# Fitting a nanobody to a DGC domain protein

A binder gains by covering greasy side chains, but pays for every polar group it takes from water without offering a new partner. This site on a DGC domain protein from Colwelliaceae poses both problems at once: hydrophobic helix residues lie beside an aspartate and loops rich in backbone polar groups. Every structure and binding effect here comes from prediction, not from experiment.

Target sequence: MSNVHKLSKIISDEKNCKPIVYSCSGCSNLAQMAHNISLTLDGDGIAEMSCVAGVVGKIEPIMAMANSGRPIIAIDGCALGCTKACLDKSGIKTDHYFKISDLGFEKRDKWDDSLTENTVAMKSVYASLIEAGIGFTQ

Starting nanobody: EVQLVESGGGLVQPGGSLRLSCAASGGTFSIKAMGWFRQAPGKEREFVAAIFLRSGIPAYADSVKGRFTISADNSKNTAYLQMNSLKPEDTAVYYCAKRDASNRVDWGQGTLVTVSS

Here is the predicted structure of the unmutated complex.
């Protein structure tokens, strides 16, 4: 009896450690990549995607999640760093920050995202997170 | 409930190659990632490689990058680790692991890889 209750609590506590990912909603190819990476991290079970607009708007359930103590991943497309700025202004500390423009890709129209550039960006973010101990065992 | 069956370990000379396989059975469509960890005698278990099954994105430890290649066959719930240019430092018991949708990690029994001149 008591071992089953302890295991249930341990499993619940481990689910609360999954990182939360926020990405920019800009209008460029770089913003599209940032969003695609965030969506892919969620689909792979590495992070839970949440809404930065809800953070800025101080929406109660979104802020409760943002303030949960879970690791925070932020992904910006271009050099403006809008996602990071929104989180900073709302008092949310970012634990892992990625700016896709730092990879050297040119800012282009939203319709002009490259499959090759998306793949490079995706692998770069994944490698960094795995090196930080995120995404598989803890 | 879920079982991981590893194969492909053995003895090989430095510079040689081995291919490990890990087949998951008894599971559902909930497997999110598969990978390998290794443990040498007297050392802690360390990450080697993983592949995320939905995206196909691989991840590697720095010590094996460029020498090892992970791949998966989602239809068979099987992951493969191609190990090339093996060094004595790669000698370890290699454990397959999988992560499911509930973030539970399951481990295989391990397969011994020995790289000896």
């Amino acid at each position: 009896m008591s071992n089953v209750h302890k295991l249930s609590k341990i499993i619940s506590d481990e689910k609360n450690c999954k990182p939360i990912v926020y990405s920019c909603s800009g209008c460029s190819n770089l913003a599209q990549m940032a969003h695609n990476i965030s969506l892919t991290l969620d689909g792979d079970g590495i992070a839970e995607m949440s809404c930065v607009a809800g953070v800025v708007g101080k929406i109660e359930p979104i802020m409760a999640m943002a303030n949960s103590g879970r690791p925070i991943i932020a992904i910006d497309g271009c050099a403006l760093g809008c996602t990071k700025a929104c989180l900073d202004k709302s008092g949310i500390k970012t634990d892992h920050y990625f700016k896709i423009s730092d990879l050297g890709f040119e800012k282009r129209d939203k319709w002009d995202d490259s499959l090759t550039e998306n793949t490079v960006a995706m692998k770069s973010v994944y490698a960094s997170l795995i090196e930080a101990g995120i995404g598989f065992t803890q | 409930e879920v079982q991981l069956v590893e194969s492909g370990g053995g003895l090989v000379q430095p510079g040689g190659s081995l291919r490990l396989s890990c087949a998951a059975s008894g599971g559902t469509f909930s497997i999110k990632a598969m990978g390998w960890f290794r443990q040498a005698p007297g050392k802690e278990r360390e990450f080697v490689a993983a592949i995320f099954l939905r995206s196909g994105i691989p991840a590697y430890a720095d010590s094996v990058k460029g020498r090892f290649t992970i791949s998966a066959d989602n239809s068979k719930n099987t992951a493969y680790l191609q190990m090339n240019s093996l060094k004595p430092e790669d000698t370890a018991v290699y454990y397959c692991a999988k992560r499911d949708a509930s973030n539970r990690v399951d481990w295989g029994q391990g397969t011994l890889v020995t790289v000896s001149s």

Numbering is sequential along each chain, with no antibody scheme. Edits always belong to the binder, and each mutant is built on and compared with the incumbent, the best design so far.

Initially, the binder's Phe52 in CDR2 lies against target Asp44, Ile46, Tyr126 and Ile130. Binder Ala33, Phe37, Ala50, Ala97 and Arg99 surround target Phe136.

## S55E

The binder bearing S55E is predicted to engage the target far less tightly than the starting design. Ser55 in CDR2 hydrogen-bonds to target Asp44 through both backbone and side chain. Glutamate probably brings repulsion and crowding, and no reliable pose emerges.

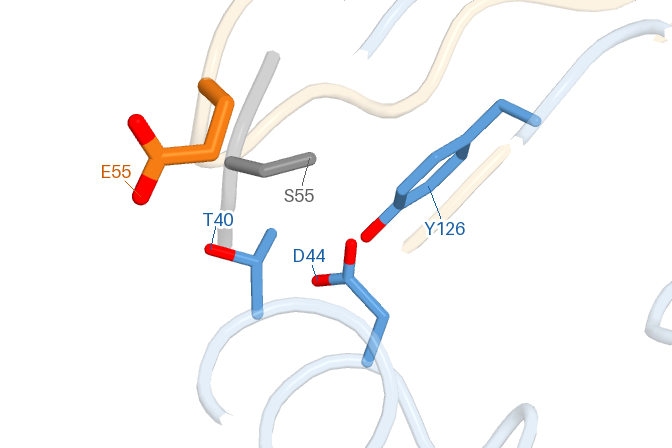
S55E near target Thr40, Asp44 and Tyr126, with the old side chain gray, the new one orange and target residues blue. Each close-up shows one of several predicted models, with close polar atoms joined by dashes; a bond that most other predictions lack is treated as absent in the text.

## V105T

Against the incumbent, V105T computes as positive for binding. In CDR3, Val105 grazes target Phe136, whereas threonine grazes Thr137. Framework Phe37 and Trp107 now reach target Gln138, and Phe47 reaches Phe136. A hydroxyl may suit this polar loop, though it forms no hydrogen bond in this model. The edit is kept.

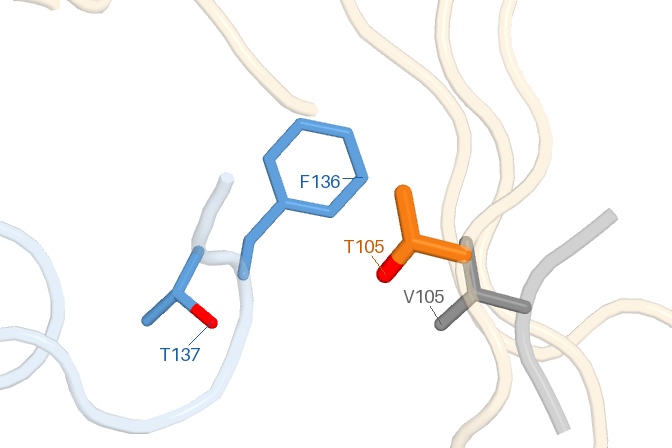
V105T beside target Phe136 and Thr137.

## I57Y and A59M

The I57Y/A59M mutant is expected to lose affinity. In CDR2, position 57 trades target Met122 for Lys123, while Met59 presses on Ile130 and Phe136. The binder shifts, and its Phe47 loses Ile130, suggesting too much bulk against the helix.

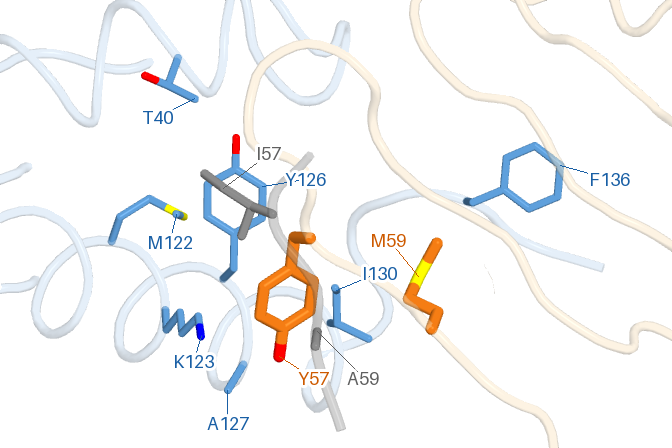
I57Y and A59M near target Met122, Lys123, Tyr126, Ile130 and Phe136.

## F52L and R99L

With F52L and R99L, predicted affinity worsens sharply. The edits remove the ring spanning target Asp44, Ile46, Tyr126 and Ile130, and the CDR3 arginine lying on Gly135 and Phe136. Two leucines may cover too little surface. No dependable pose remains, and either edit could be responsible.

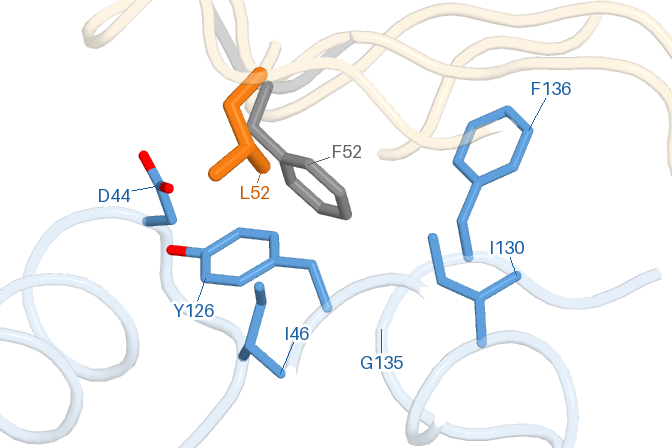
F52L laid onto the earlier pose, near target Asp44, Ile46, Tyr126 and Ile130.

## K32L and A33G

The binder bearing K32L and A33G is modelled to engage more tightly than the incumbent. Both CDR1 residues end up touching lightly, Leu32 at target Asp44 and Gly45, and Gly33 at Phe136. Binder Phe52 gains Phe136, Ala59 gains Tyr126 and Phe47 gains Glu131, although Phe37 leaves the target's tail. Removing a methyl may let Phe136 settle differently, but neither edit is isolated. Both carry forward.

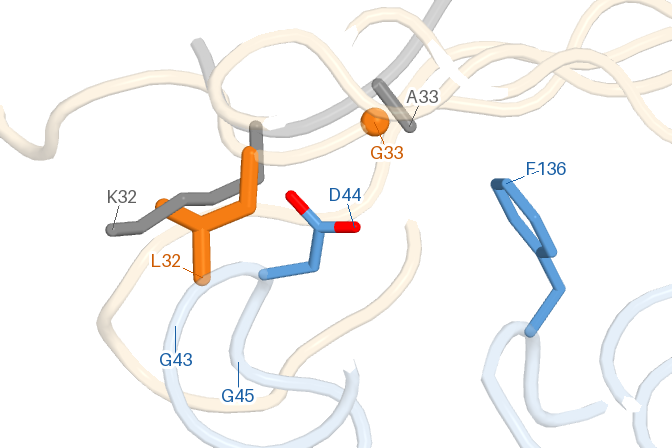
K32L and A33G near target Gly43, Asp44, Gly45 and Phe136.

## G35K and S55V

The computed outcome for G35K with S55V is strongly negative. Gly35 sits just beside target Phe136, where a long, charged lysine may not fit. Valine removes the hydroxyl that bonds to target Asp44. The model finds no convincing pose.

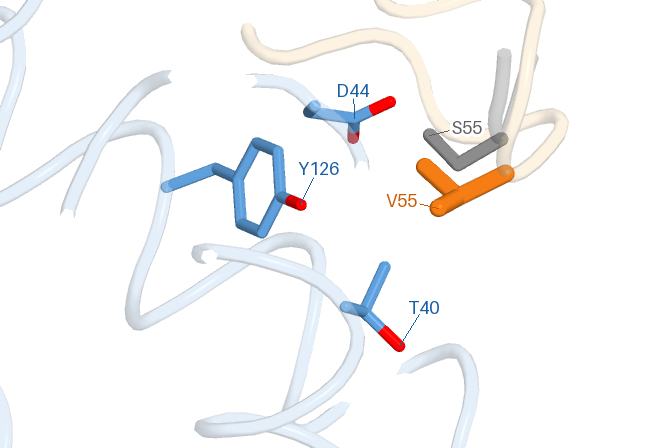
S55V laid onto the earlier pose, near target Thr40, Asp44 and Tyr126.

## R54K, N103G and T105V

The R54K/N103G/T105V mutant is predicted to lose affinity. Position 54 in CDR2 only brushes the target either way, while Gly103 in CDR3 gives up target Lys18. Thr105 now hydrogen-bonds to the backbone and side chain of target Thr137. Valine cannot replace those bonds, and binder Trp107 loses its own, which plausibly contributes.

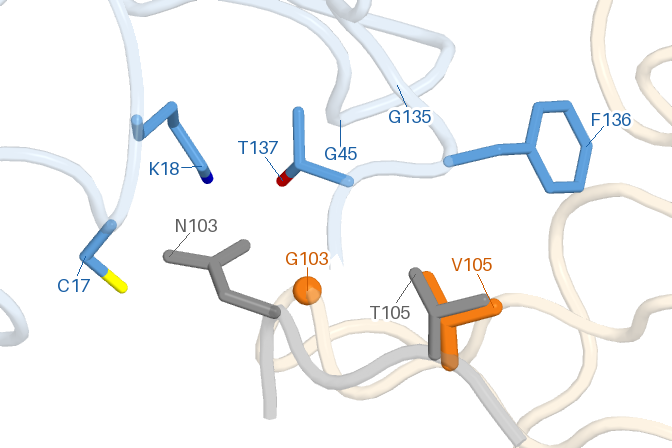
T105V and N103G near target Lys18, Phe136 and Thr137.

## I57V and R104E

With I57V and R104E, predicted affinity is maintained. Valine gives up target Lys123 but keeps Met122 and Tyr126. Position 104 in CDR3 makes no lasting contact with either charge, which may explain the tolerance. The incumbent stays.

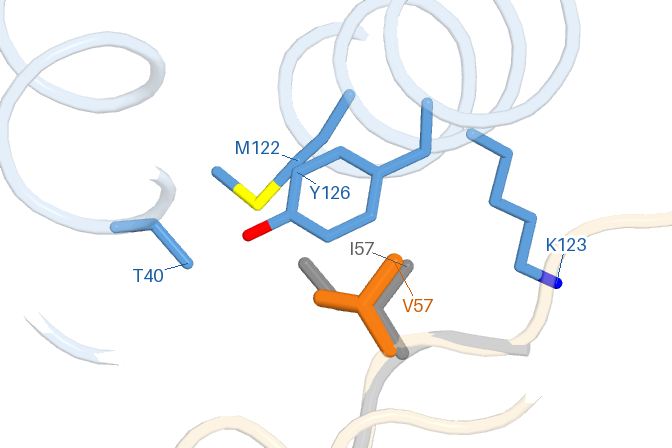
I57V near target Met122, Lys123 and Tyr126.

## I57L, R99S and R104W

The binder bearing I57L, R99S and R104W is expected to engage far less tightly. Leu57 keeps isoleucine's partners, but Ser99 loses arginine's hydrogen bonds to the backbone of target Gly45 and Gly135. Trp104 reaches target Phe136 and Thr137, while the pose shifts and binder Phe37 and Phe47 lose contacts. The new ring may displace useful packing.

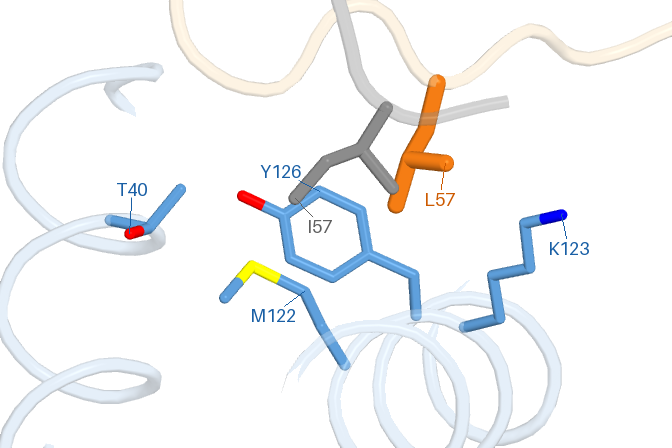
I57L near target Met122, Lys123 and Tyr126.

## A59F

Against the incumbent, A59F computes as strongly negative. Alanine rests on target Tyr126 and Ala127, whereas phenylalanine meets Ile130. The binder moves, and its Phe47 loses Ile130 and Glu131. As with Met59, a larger residue seems to displace its neighbour from the helix.

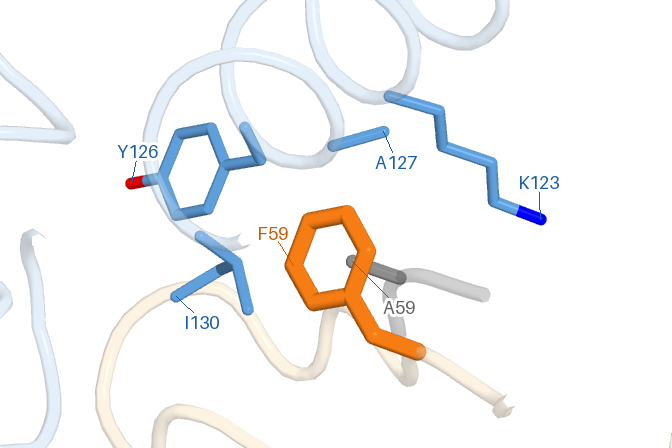
A59F near target Tyr126, Ala127 and Ile130.

## L32F, S55P and R99S

The L32F/S55P/R99S mutant is predicted to lose much of its affinity. Proline has neither a hydroxyl nor a backbone NH to offer target Asp44. Ser99 shortens the reach toward target Gly45 and Gly135, and Phe32 adds bulk. Without a trustworthy pose, these effects cannot be separated.

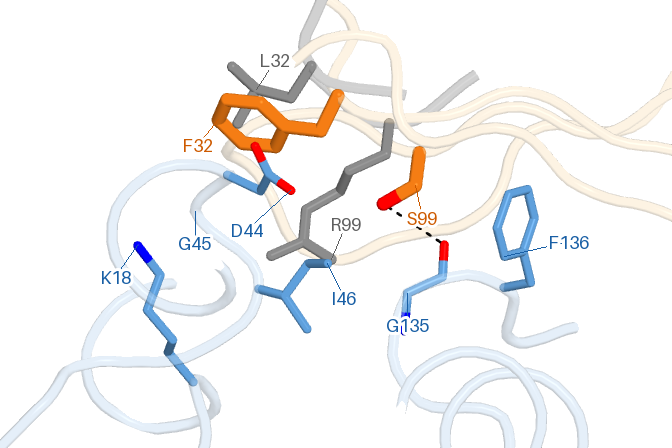
R99S and L32F near target Asp44, Gly45, Gly135 and Phe136.

## I57Y

With I57Y alone, predicted affinity worsens greatly. Isoleucine covers target Met122, Lys123 and Tyr126. Tyrosine keeps Met122 but otherwise touches only Thr119, suggesting that the ring fits this stretch of helix poorly.

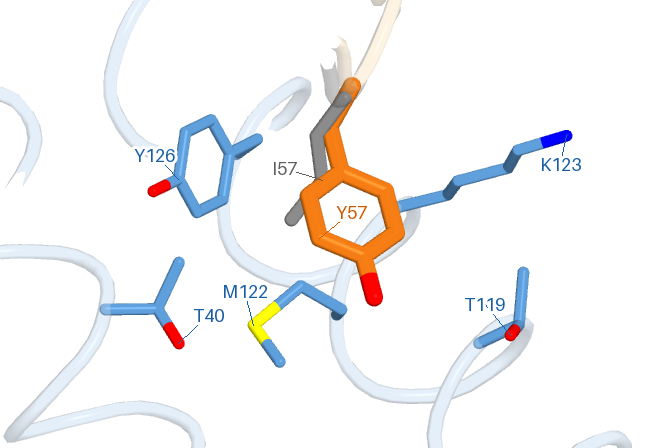
I57Y near target Thr119, Met122, Lys123 and Tyr126.

## I57V, P58E and R99Y

The binder bearing I57V, P58E and R99Y is modelled to engage more tightly. Val57 keeps only target Tyr126. Tyr99 exchanges arginine's hydrogen bonds for packing across target Gly45, Gly135 and Phe136, where glycines offer a ring a flat surface. Glu58 in CDR2 merely brushes target Lys123, though their opposite charges may help. No single edit can take the credit, and all three carry forward.

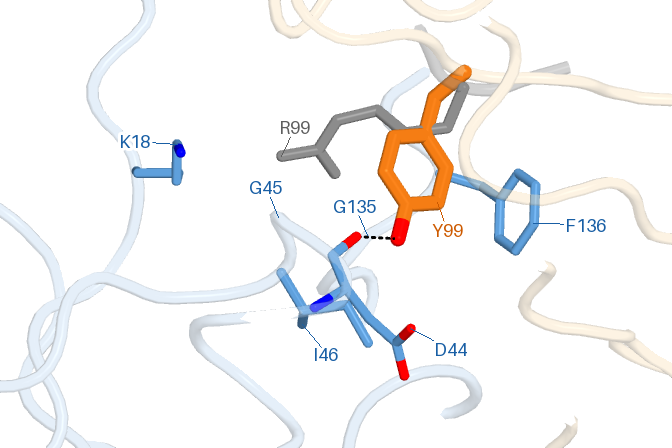
R99Y near target Gly45, Gly135 and Phe136.

## T105K

The computed outcome for T105K is flat. Lysine loses threonine's bonds to target Thr137 but bonds to the Gly135 backbone, while binder Trp107 moves its bond from Thr137 to Phe136. The loop apparently accepts different polar partners. Thr105 stays.

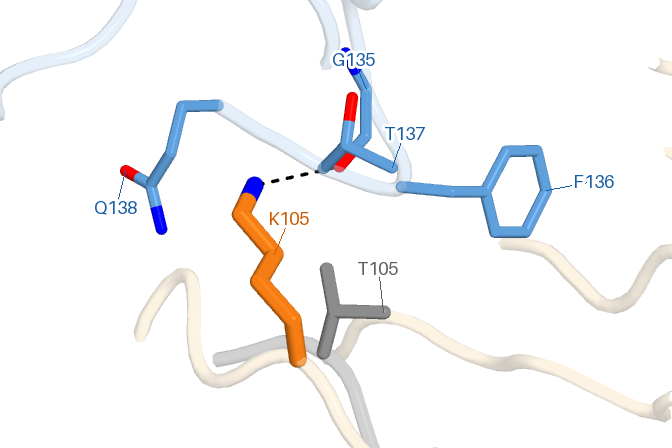
T105K near target Gly135, Phe136, Thr137 and Gln138.

## L32G, S55G and V57A

The L32G/S55G/V57A mutant is expected to suffer a large loss of affinity. Gly55 keeps the backbone bond to target Asp44 but lacks the hydroxyl. Ala57 still meets target Tyr126, and Gly32 hardly touches Asp44. The missing hydroxyl is a reasonable suspect, though two new glycines could also loosen the loops.

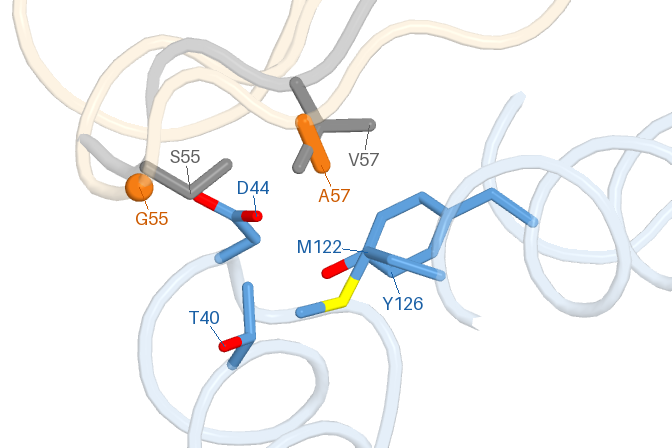
V57A and S55G near target Asp44 and Tyr126.

## R54Q

With R54Q, predicted affinity is maintained. Arginine's bond to the target Gly43 backbone gives way to packing on Gly43 and Asp44, plus a bond from the binder's backbone to Asp44. Positive charge seems dispensable here. The incumbent stays.

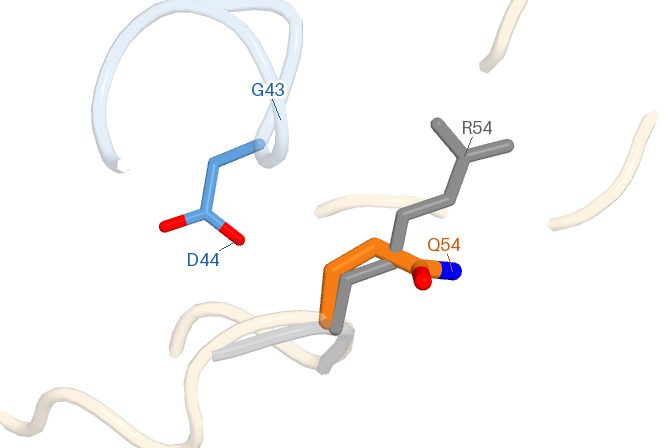
R54Q beside target Gly43 and Asp44.

## R54K and Y99R

The binder bearing R54K and Y99R is predicted to engage about as tightly as the incumbent. Lys54 loses the bond to target Gly43, while Arg99 restores those to Gly45 and Gly135. This suggests that tyrosine alone did not drive the earlier gain. Neither edit is kept.

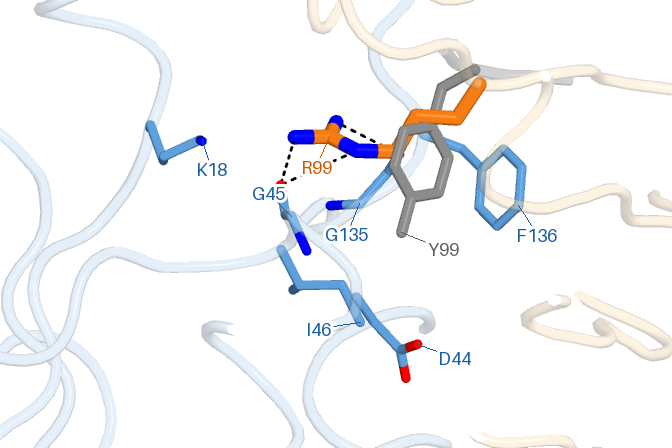
Y99R near target Gly45, Gly135 and Phe136.

## The resulting design

The best design carries K32L, A33G, I57V, P58E, R99Y and V105T. It is predicted to bind far better than the start, with a confidently modelled interface.

Final sequence: EVQLVESGGGLVQPGGSLRLSCAASGGTFSILGMGWFRQAPGKEREFVAAIFLRSGVEAYADSVKGRFTISADNSKNTAYLQMNSLKPEDTAVYYCAKYDASNRTDWGQGTLVTVSS

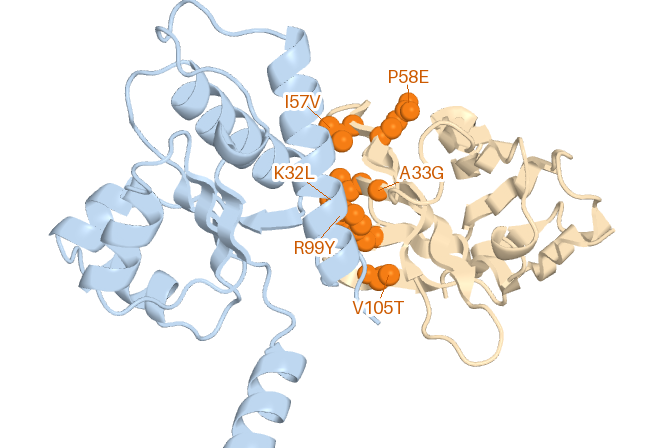
The final complex, with the target pale blue, the binder pale orange and side chains that differ from the start as orange spheres.

## What this target wants

The predictions favor hydrophobic cover for target Tyr126, Ile130 and Phe136, supplied by binder Phe37, Phe47 and Phe52, with small Ala50 and Ala97 beside Phe136. Along the helix, they favor valine or isoleucine at binder position 57 and alanine at 59.

At the polar edges, they favor binder Ser55 against target Asp44. Every mutant replacing it fares far worse, though only glutamate is tried alone. Binder position 99 suits arginine or tyrosine, both able to span target Gly45 and Gly135. Position 105 suits threonine or lysine, hydrogen-bonding to the target's terminal loop alongside binder Trp107. Position 54 tolerates several long polar residues.

The clearest things to avoid are an acid facing target Asp44 at position 55 and aromatic rings at 57 or 59. Shortening positions 52 or 99 and enlarging 35 also look unfavorable, although that evidence comes only from combined edits.